The target was a bacterial MarR family transcriptional regulator.

Target sequence: MFKIKRAYEPASAADGKRILVDRLWPRGLSKAKAALDEWDRLVAPSDALRRWYAHAPQRWREFKTRYASELRETCPQELKRLRALGRGHVVTLLFASRAPEMNNAAALKEIIETRRASSLAAARNPRPHGARSG

Starting nanobody (VHH) sequence: QLQLVESGGGLVQAGGSLRLSCTASGSTYAMGWFRQGPGKEREFVAYINREFGSIYYADSVKGRFTISRDNAKNTLYLQMNSLKSEDTAVYYCAALPSGGATKYVWGKGTRVTVSS

In silico complex, binder last:
Amino acid sequence: MFKIKRAYEPASAADGKRILVDRLWPRGLSKAKAALDEWDRLVAPSDALRRWYAHAPQRWREFKTRYASELRETCPQELKRLRALGRGHVVTLLFASRAPEMNNAAALKEIIETRRASSLAAARNPRPHGARSG
Amino acid sequence: QLQLVESGGGLVQAGGSLRLSCTASGSTYAMGWFRQGPGKEREFVAYINREFGSIYYADSVKGRFTISRDNAKNTLYLQMNSLKSEDTAVYYCAALPSGGATKYVWGKGTRVTVSS
């Protein structure tokens, strides 16, 4: 099971496994306060993609598409590992962004919960009914 | 460039044990084992993260396999007990080089065959 939470919010036992998915360490956050189980840099958006997106709401759909492509090309084994971990645990994906809905952790959660390339292709081509799983 | 050398694979009867080793040529912040069985995709087995001390196992190996690390030798171990025929696979060491690596570096693999 996957959740998202801002890294600056207090840690809770309900968070389960706490995994930071930002490329950069959150500014002003101590390791003790973060209380991480992992810092998974492999699944963070590239610096180029993060800078291009710059949290512009009009770029959100394209951001998710490009991010899914990056992950599929660079770390498909890490996606499989995270999916396996979420089957046995509650996993909370942590992020620093102040954007509560249109952030990299939310995008990653959608991508992880989409198991097939056909499901990712379906997300690129909008349909009248929802994409598979997720 | 980080290099990984696996050893310890072989033929073993079901119920038996093997210990795999993987020596890294440089500093890593995380290491793990993946495997690929006949006609299957590569799958996660076990993972250890040095930054936070986290250890994870795939459900299929929990209680039978133990991952550990000797930091002085830069060596990762996988102790495999109570082996089953479905554990037959090529086992790959994977590592994340220190300094914020974004891709696994992979070993060439070591074959484990479990006979009944």
């Amino acid at each position: 099971m996957f959740k998202i939470k801002r890294a600056y919010e207090p840690a809770s036992a309900a968070d389960g496994k706490r995994i930071l998915v930002d490329r950069l360490w959150p500014r002003g956050l101590s390791k003790a306060k973060a209380a991480l189980d992992e810092w998974d840099r492999l699944v963070a958006p590239s610096d180029a993609l993060r800078r291009w997106y710059a949290h512009a709401p009009q770029r959100w759909r394209e951001f998710k598409t490009r991010y899914a492509s990056e992950l599929r090309e660079t770390c498909p084994q890490e996606l499989k590992r995270l999916r396996a971990l979420g089957r046995g645990h509650v996993v909370t994906l942590l992020f620093a962004s102040r954007a509560p809905e249109m952030n990299n952790a939310a995008a990653l959660k959608e991508i992880i919960e989409t198991r097939r390339a056909s499901s990712l292709a379906a997300a690129r081509n909008p349909r009248p009914h929802g994409a598979r799983s997720g | 460039q980080l290099q990984l050398v696996e050893s310890g694979g072989g033929l073993v009867q079901a119920g038996g044990s093997l210990r795999l080793s993987c020596t890294a040529s440089g500093s890593t912040y995380a290491m793990g084992w993946f495997r690929q069985g006949p006609g299957k995709e590569r799958e996660f087995v076990a993972y250890i993260n040095r930054e936070f001390g986290s250890i994870y196992y795939a459900d299929s190996v929990k209680g039978r396999f133990t991952i550990s690390r000797d930091n002085a030798k830069n060596t990762l171990y996988l102790q495999m007990n109570s082996l089953k025929s479905e554990d037959t696979a090529v086992y790959y060491c994977a590592a994340l080089p220190s300094g914020g690596a974004t891709k696994y570096v992979w070993g060439k693999g070591t074959r484990v065959t479990v006979s009944s």

All structures and outcomes described here were computed predictions, and nothing was measured in a laboratory.

The first round made the replacement Y29W in the binder, with residues numbered sequentially along each chain. In the starting design, which served as the baseline, Tyr29 rested against the target's Arg41. Predicted affinity fell. The variant could not be placed reliably on the target, so its contacts were unknown, but the larger indole ring may have fitted poorly beside the arginine.

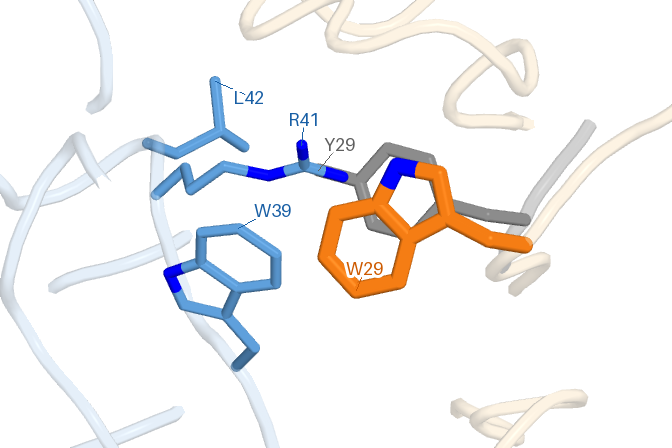
Close-up of Y29W, with the old side chain in gray, the new one in orange, and target residues Trp39, Arg41 and Leu42 in blue. Here and below, any dashes link polar atoms that lie close in one sampled model; the text counts only contacts that most of the models share.

Round two tried Y104K. The binder's Tyr104 lay against Leu42 and Glu78, both in target helices, and hydrogen-bonded to Glu78. The result was a poorer predicted binder, with no dependable binding geometry. Although lysine can pair with glutamate, its flexible chain probably could not stand in for a ring that covered the leucine while presenting a hydroxyl group.

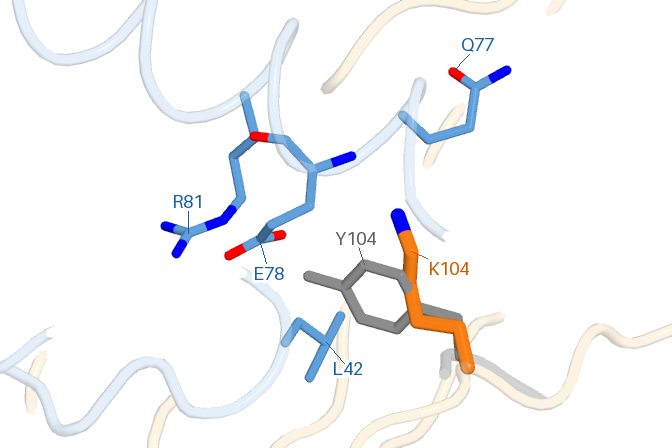
Y104K laid onto the earlier design's pose, with target residues Leu42, Gln77, Glu78 and Arg81.

In round three, L96F put an aromatic ring in place of the binder's Leu96, which touched the target's Leu42. This variant was expected to be a weaker binder than the baseline. Its placement was uncertain, but since phenylalanine is also hydrophobic, size or shape seemed the likelier problem.

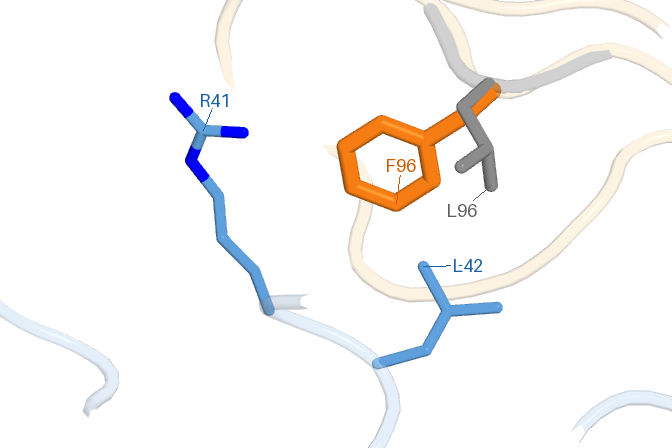
L96F superimposed on the earlier design's pose, beside target residues Arg41 and Leu42.

Round four introduced Y47D. The binder's Tyr47 leaned on Glu38, in a target strand, and Arg81, in a target helix. Predicted affinity dropped, and no trustworthy complex emerged. Aspartate removed the broad ring and would have brought a negative charge near Glu38, either of which could have contributed.

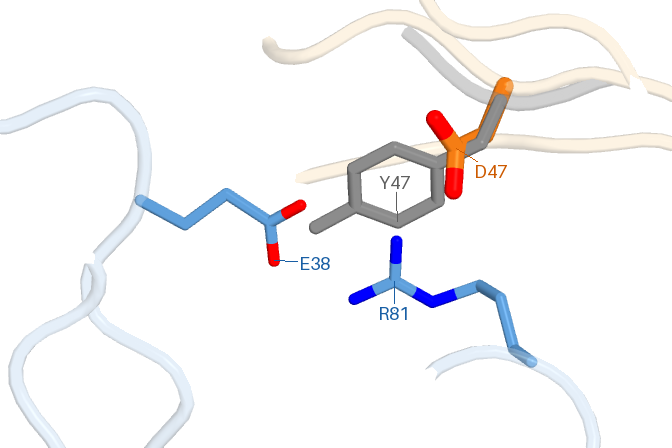
Y47D laid onto the earlier design's pose, with target residues Glu38 and Arg81.

Round five exchanged the same tyrosine, with its contacts to the target's Glu38 and Arg81, for a small nonpolar residue through Y47V. It too was a poorer predicted binder, and its contacts could not be assigned. Because valine carries no charge, loss of the tyrosine's reach and flat surface was the simplest explanation for both replacements.

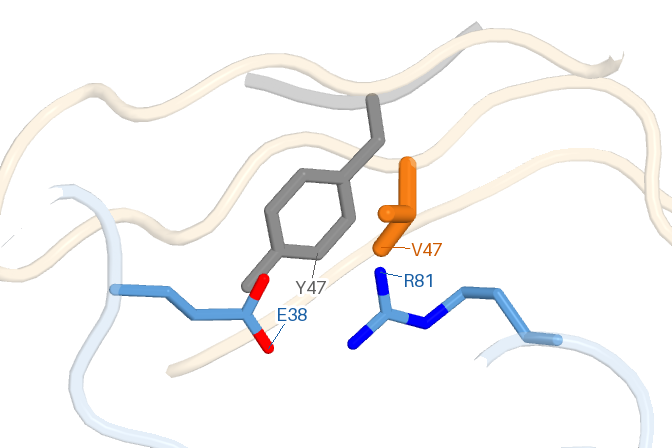
Close-up of Y47V with target residues Glu38 and Arg81.

The replacement in round six was E51L. The binder's Glu51 formed a salt bridge with the target's Arg41 and a backbone hydrogen bond to its Lys31. Predicted affinity declined, leaving the binding arrangement unresolved. Leucine offers no charge to an arginine, which pointed to the missing salt bridge as a likely cause.

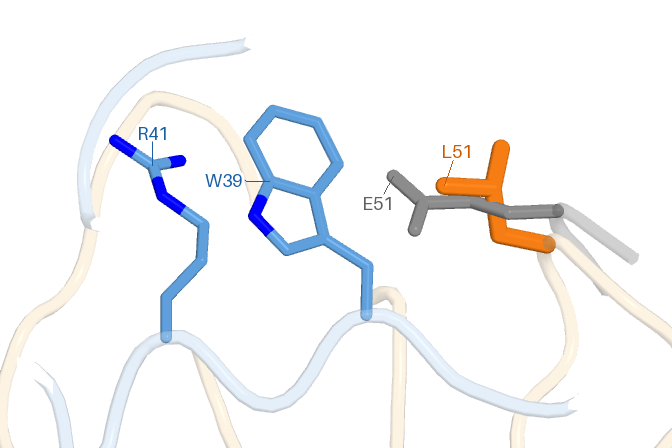
Close-up of E51L with target residues Trp39 and Arg41.

Round seven tested E51Q, turning the glutamate that paired with the target's Arg41 into a neutral amide. The variant was expected to bind more weakly, and it had no reliable position on the target. Glutamine keeps nearly the same shape and remains polar, so the charge itself appeared to matter.

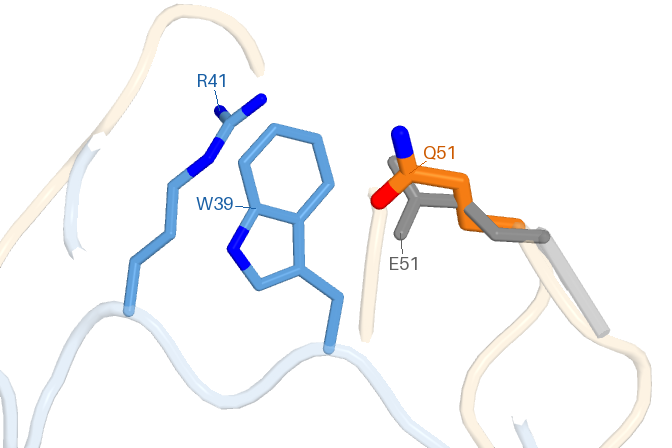
Close-up of E51Q with target residues Trp39 and Arg41.

Round eight brought F52R. The binder's Phe52 nestled against the target's Lys31 and the stretch from Leu36 to Trp39, where a loop runs into a strand. Arginine made it a poorer predicted binder. No dependable new contacts could be read, though a flexible, charged side chain was plausibly a poor substitute for a rigid ring across that surface.

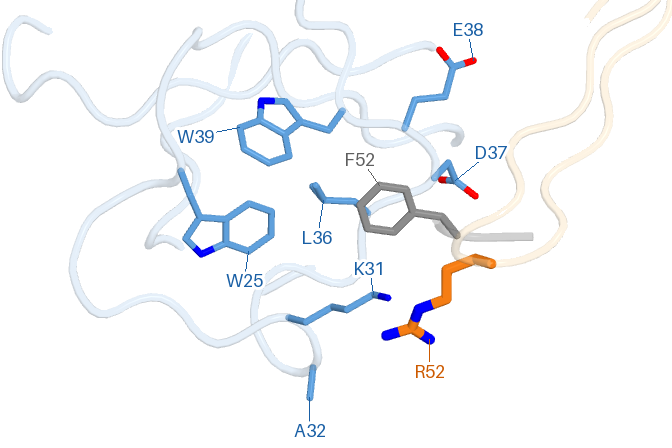
F52R laid onto the earlier design's pose, with target residues including Lys31, Leu36, Asp37, Glu38 and Trp39.

Round nine applied L96V to the starting design, shortening the binder side chain that met the target's Leu42. Predicted affinity rose sharply, and this variant became the baseline. Val96 still touched Leu42, while the binder's Tyr47 gained a hydrogen bond to the target's Glu38. Taken with the phenylalanine result, this suggested that less bulk at position 96 let neighboring parts of the interface settle more comfortably.

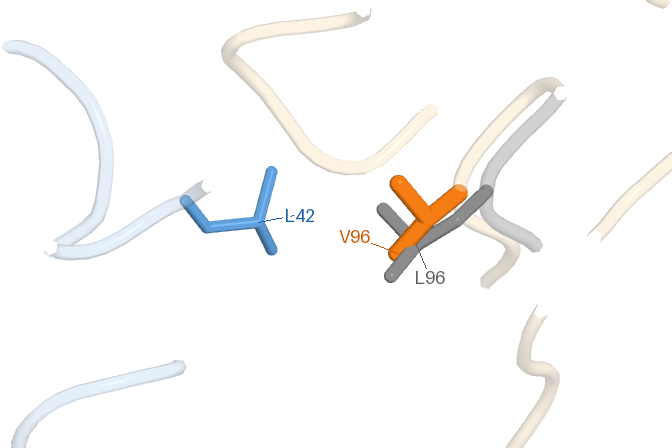
Close-up of L96V with target residue Leu42.

Round ten repeated E51Q with Val96 carried forward. In this baseline, the binder's Glu51 still made its salt bridge to the target's Arg41. The variant was a far poorer predicted binder. Gln51 only grazed the target's Lys31, and the salt bridge was gone. The binder's Tyr29 left Arg41 and gained a hydrogen bond to the backbone of the target's Trp39, while Tyr47 lost its bond to the target's Glu38. The charge pair thus seemed to help hold other contacts in register.

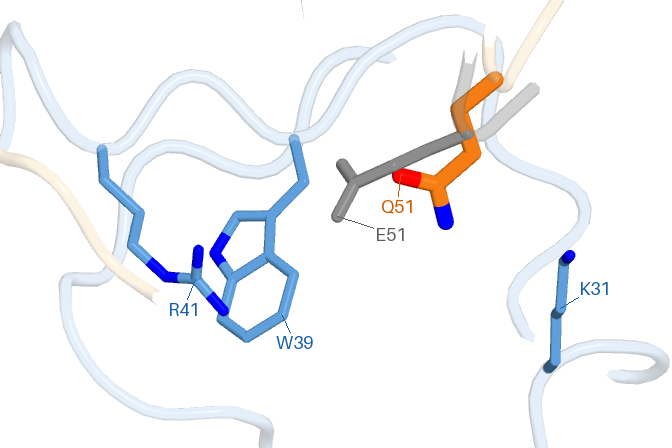
Close-up of E51Q with target residues Lys31, Trp39 and Arg41.

In round eleven, Y104R replaced the binder tyrosine that covered the target's Leu42 and hydrogen-bonded to its Glu78. Predicted affinity fell steeply, and the complex could not be modelled with confidence. As with lysine earlier, a possible charge pair with Glu78 apparently did not compensate for losing the tyrosine.

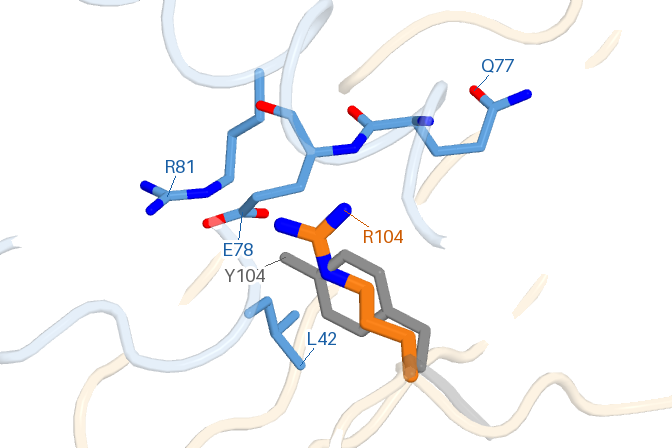
Y104R superimposed on the earlier design's pose, with target residues Leu42, Gln77, Glu78 and Arg81.

Round twelve tried K103T at a binder lysine that, in this baseline, only brushed the target's Leu42 and Thr74. The design was expected to be a weaker binder. Thr103 made similarly faint contact with the same residues, so the contacts did not explain the decline.

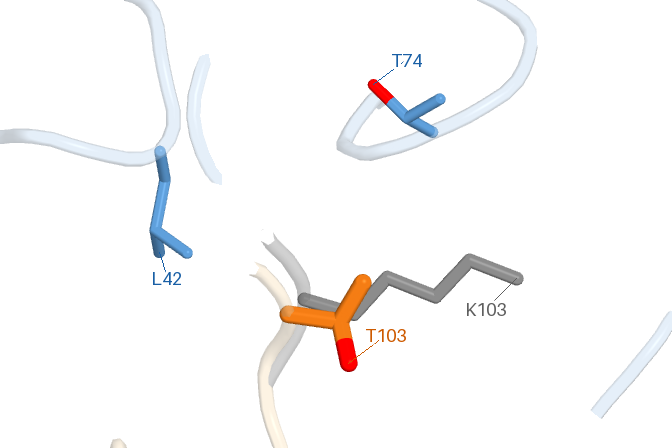
Close-up of K103T with target residues Leu42 and Thr74.

Round thirteen made V96A, trimming the binder valine that sat against the target's Leu42 to a methyl group. The result was a far better predicted binder and was kept as the baseline. Ala96 retained the Leu42 contact. Elsewhere, the binder's Tyr29 gained a hydrogen bond to the backbone of the target's Arg41, and its Phe44 came against the target's Ala84. Predictions had improved from phenylalanine through leucine and valine to alanine, consistent with a tight spot where a small side chain allowed a closer fit.

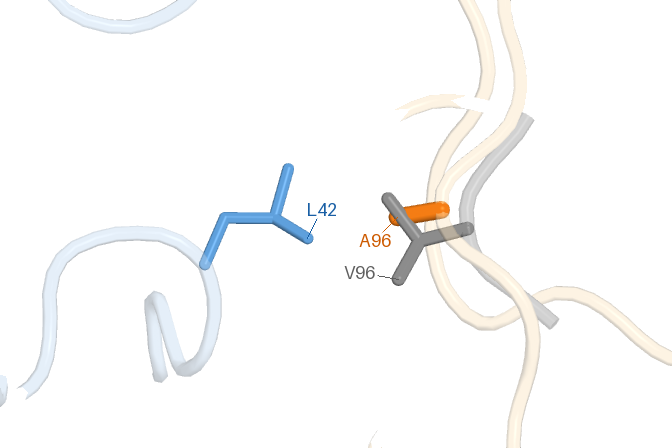
Close-up of V96A with target residue Leu42.

With Ala96 in place, round fourteen returned to Y47V. The binder's Tyr47 now hydrogen-bonded to the target's Glu38 as well as lying against it and Arg81. Predicted affinity dropped heavily, and the variant's placement was unreliable. Valine cannot make that side-chain bond and was probably too short to span the strand and the helix.

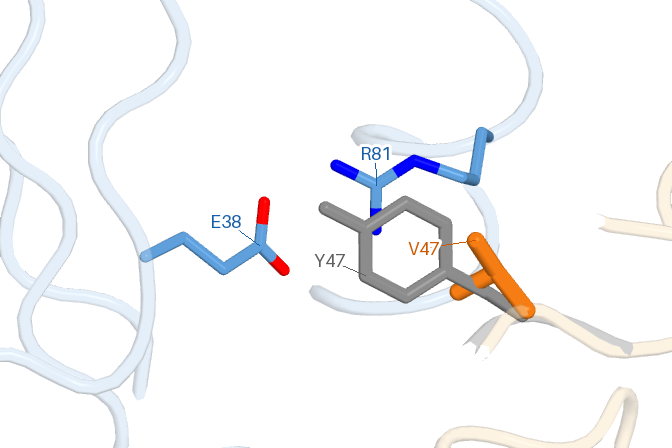
Y47V laid onto the earlier design's pose, with target residues Glu38 and Arg81.

Round fifteen revisited Y29W. In the baseline, the binder's Tyr29 rested on the target's Arg41 and hydrogen-bonded to the backbone of Arg41 and Leu42. The variant was expected to be a much weaker binder. Trp29 spread over the target's Asp40, Arg41 and Leu42 but lacked the backbone bonds. Wider contact seemingly could not make up for a well-positioned hydroxyl group.

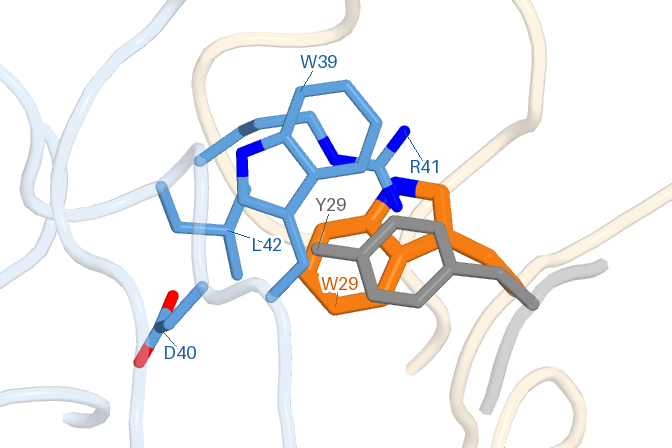
Close-up of Y29W with target residues Trp39, Asp40, Arg41 and Leu42.

Round sixteen introduced S54R where the binder's Ser54 hydrogen-bonded to the backbone of Asp37, in a target loop. There was a large fall in predicted affinity. Arg54 lay against Asp37 and formed a salt bridge with it, but the backbone bond disappeared. A short hydrogen bond may have anchored this spot better than a charge pair at the end of a long, mobile side chain.

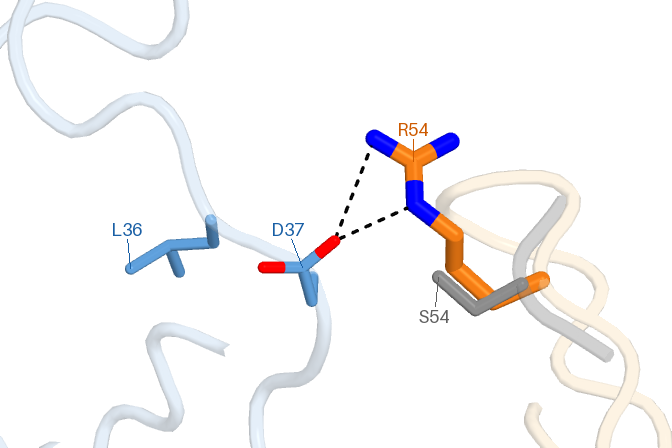
Close-up of S54R with target residues Leu36 and Asp37.

In round seventeen, F52L replaced the binder ring lying along the target's Leu36, Asp37, Glu38 and Trp39. This gave a far poorer predicted binder whose contacts could not be established. Since both leucine and arginine had fared worse here, hydrophobicity alone seemed insufficient, and the flat aromatic face probably mattered.

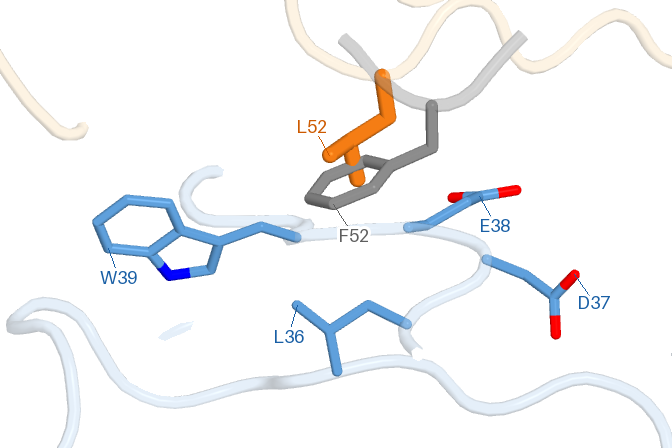
Close-up of F52L with target residues Leu36, Asp37, Glu38 and Trp39.

Round eighteen tested K103P, with the binder's Lys103 still making only glancing contact with the target's Leu42 and Thr74. Predicted affinity fell far below the baseline, and no reliable arrangement was found. Such light contacts did not account for the loss. Proline restricts the backbone, however, and may have distorted the binder loop carrying Tyr104.

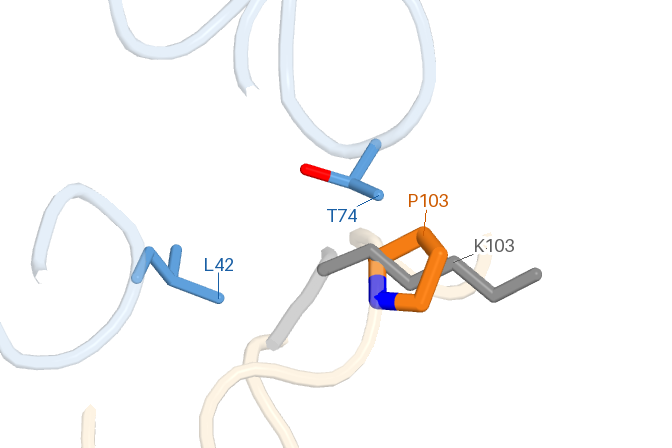
Close-up of K103P with target residues Leu42 and Thr74.

The best design overall came from round thirteen and differed from the start only by L96A, reached by way of valine. It was expected to be a far stronger binder than the starting design, and its interface was modelled with confidence.

Final sequence: QLQLVESGGGLVQAGGSLRLSCTASGSTYAMGWFRQGPGKEREFVAYINREFGSIYYADSVKGRFTISRDNAKNTLYLQMNSLKSEDTAVYYCAAAPSGGATKYVWGKGTRVTVSS

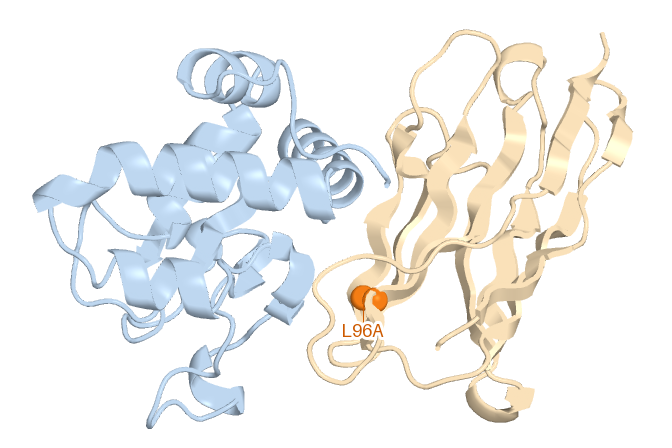
The whole final complex, with the target in pale blue, the binder in pale orange and the changed side chain, Ala96, as orange spheres.

Against this target, the predictions favored a small side chain at binder position 96, facing the target's Leu42, with alanine the best of those tried. They also favored a particular set of aromatic residues on the binder: Tyr29 to reach the target's backbone at Arg41 and Leu42, Tyr47 to span its Glu38 and Arg81, Phe52 to cover its Leu36 to Trp39, and Tyr104 to meet its Leu42 and Glu78. The preferred polar partners were a negatively charged Glu51 for the target's Arg41 and a compact Ser54 for the backbone of its Asp37.

Other binder contacts were never varied, so their preferences remained open. Phe34, Arg42, Phe44 and Trp106 lined the target helix between Gln77 and Ala84, Glu41 paired with the target's Lys80, and Tyr56 touched its Lys17, Glu38 and Leu85.

The predictions argued against adding bulk at binder positions 96 or 29, neutralizing Glu51, or shrinking Tyr47 or Phe52. They also disfavored long, positively charged side chains at positions 52, 54 and 104, even with acidic target residues nearby, and preferred lysine to threonine or proline at position 103 despite its light contact with the target.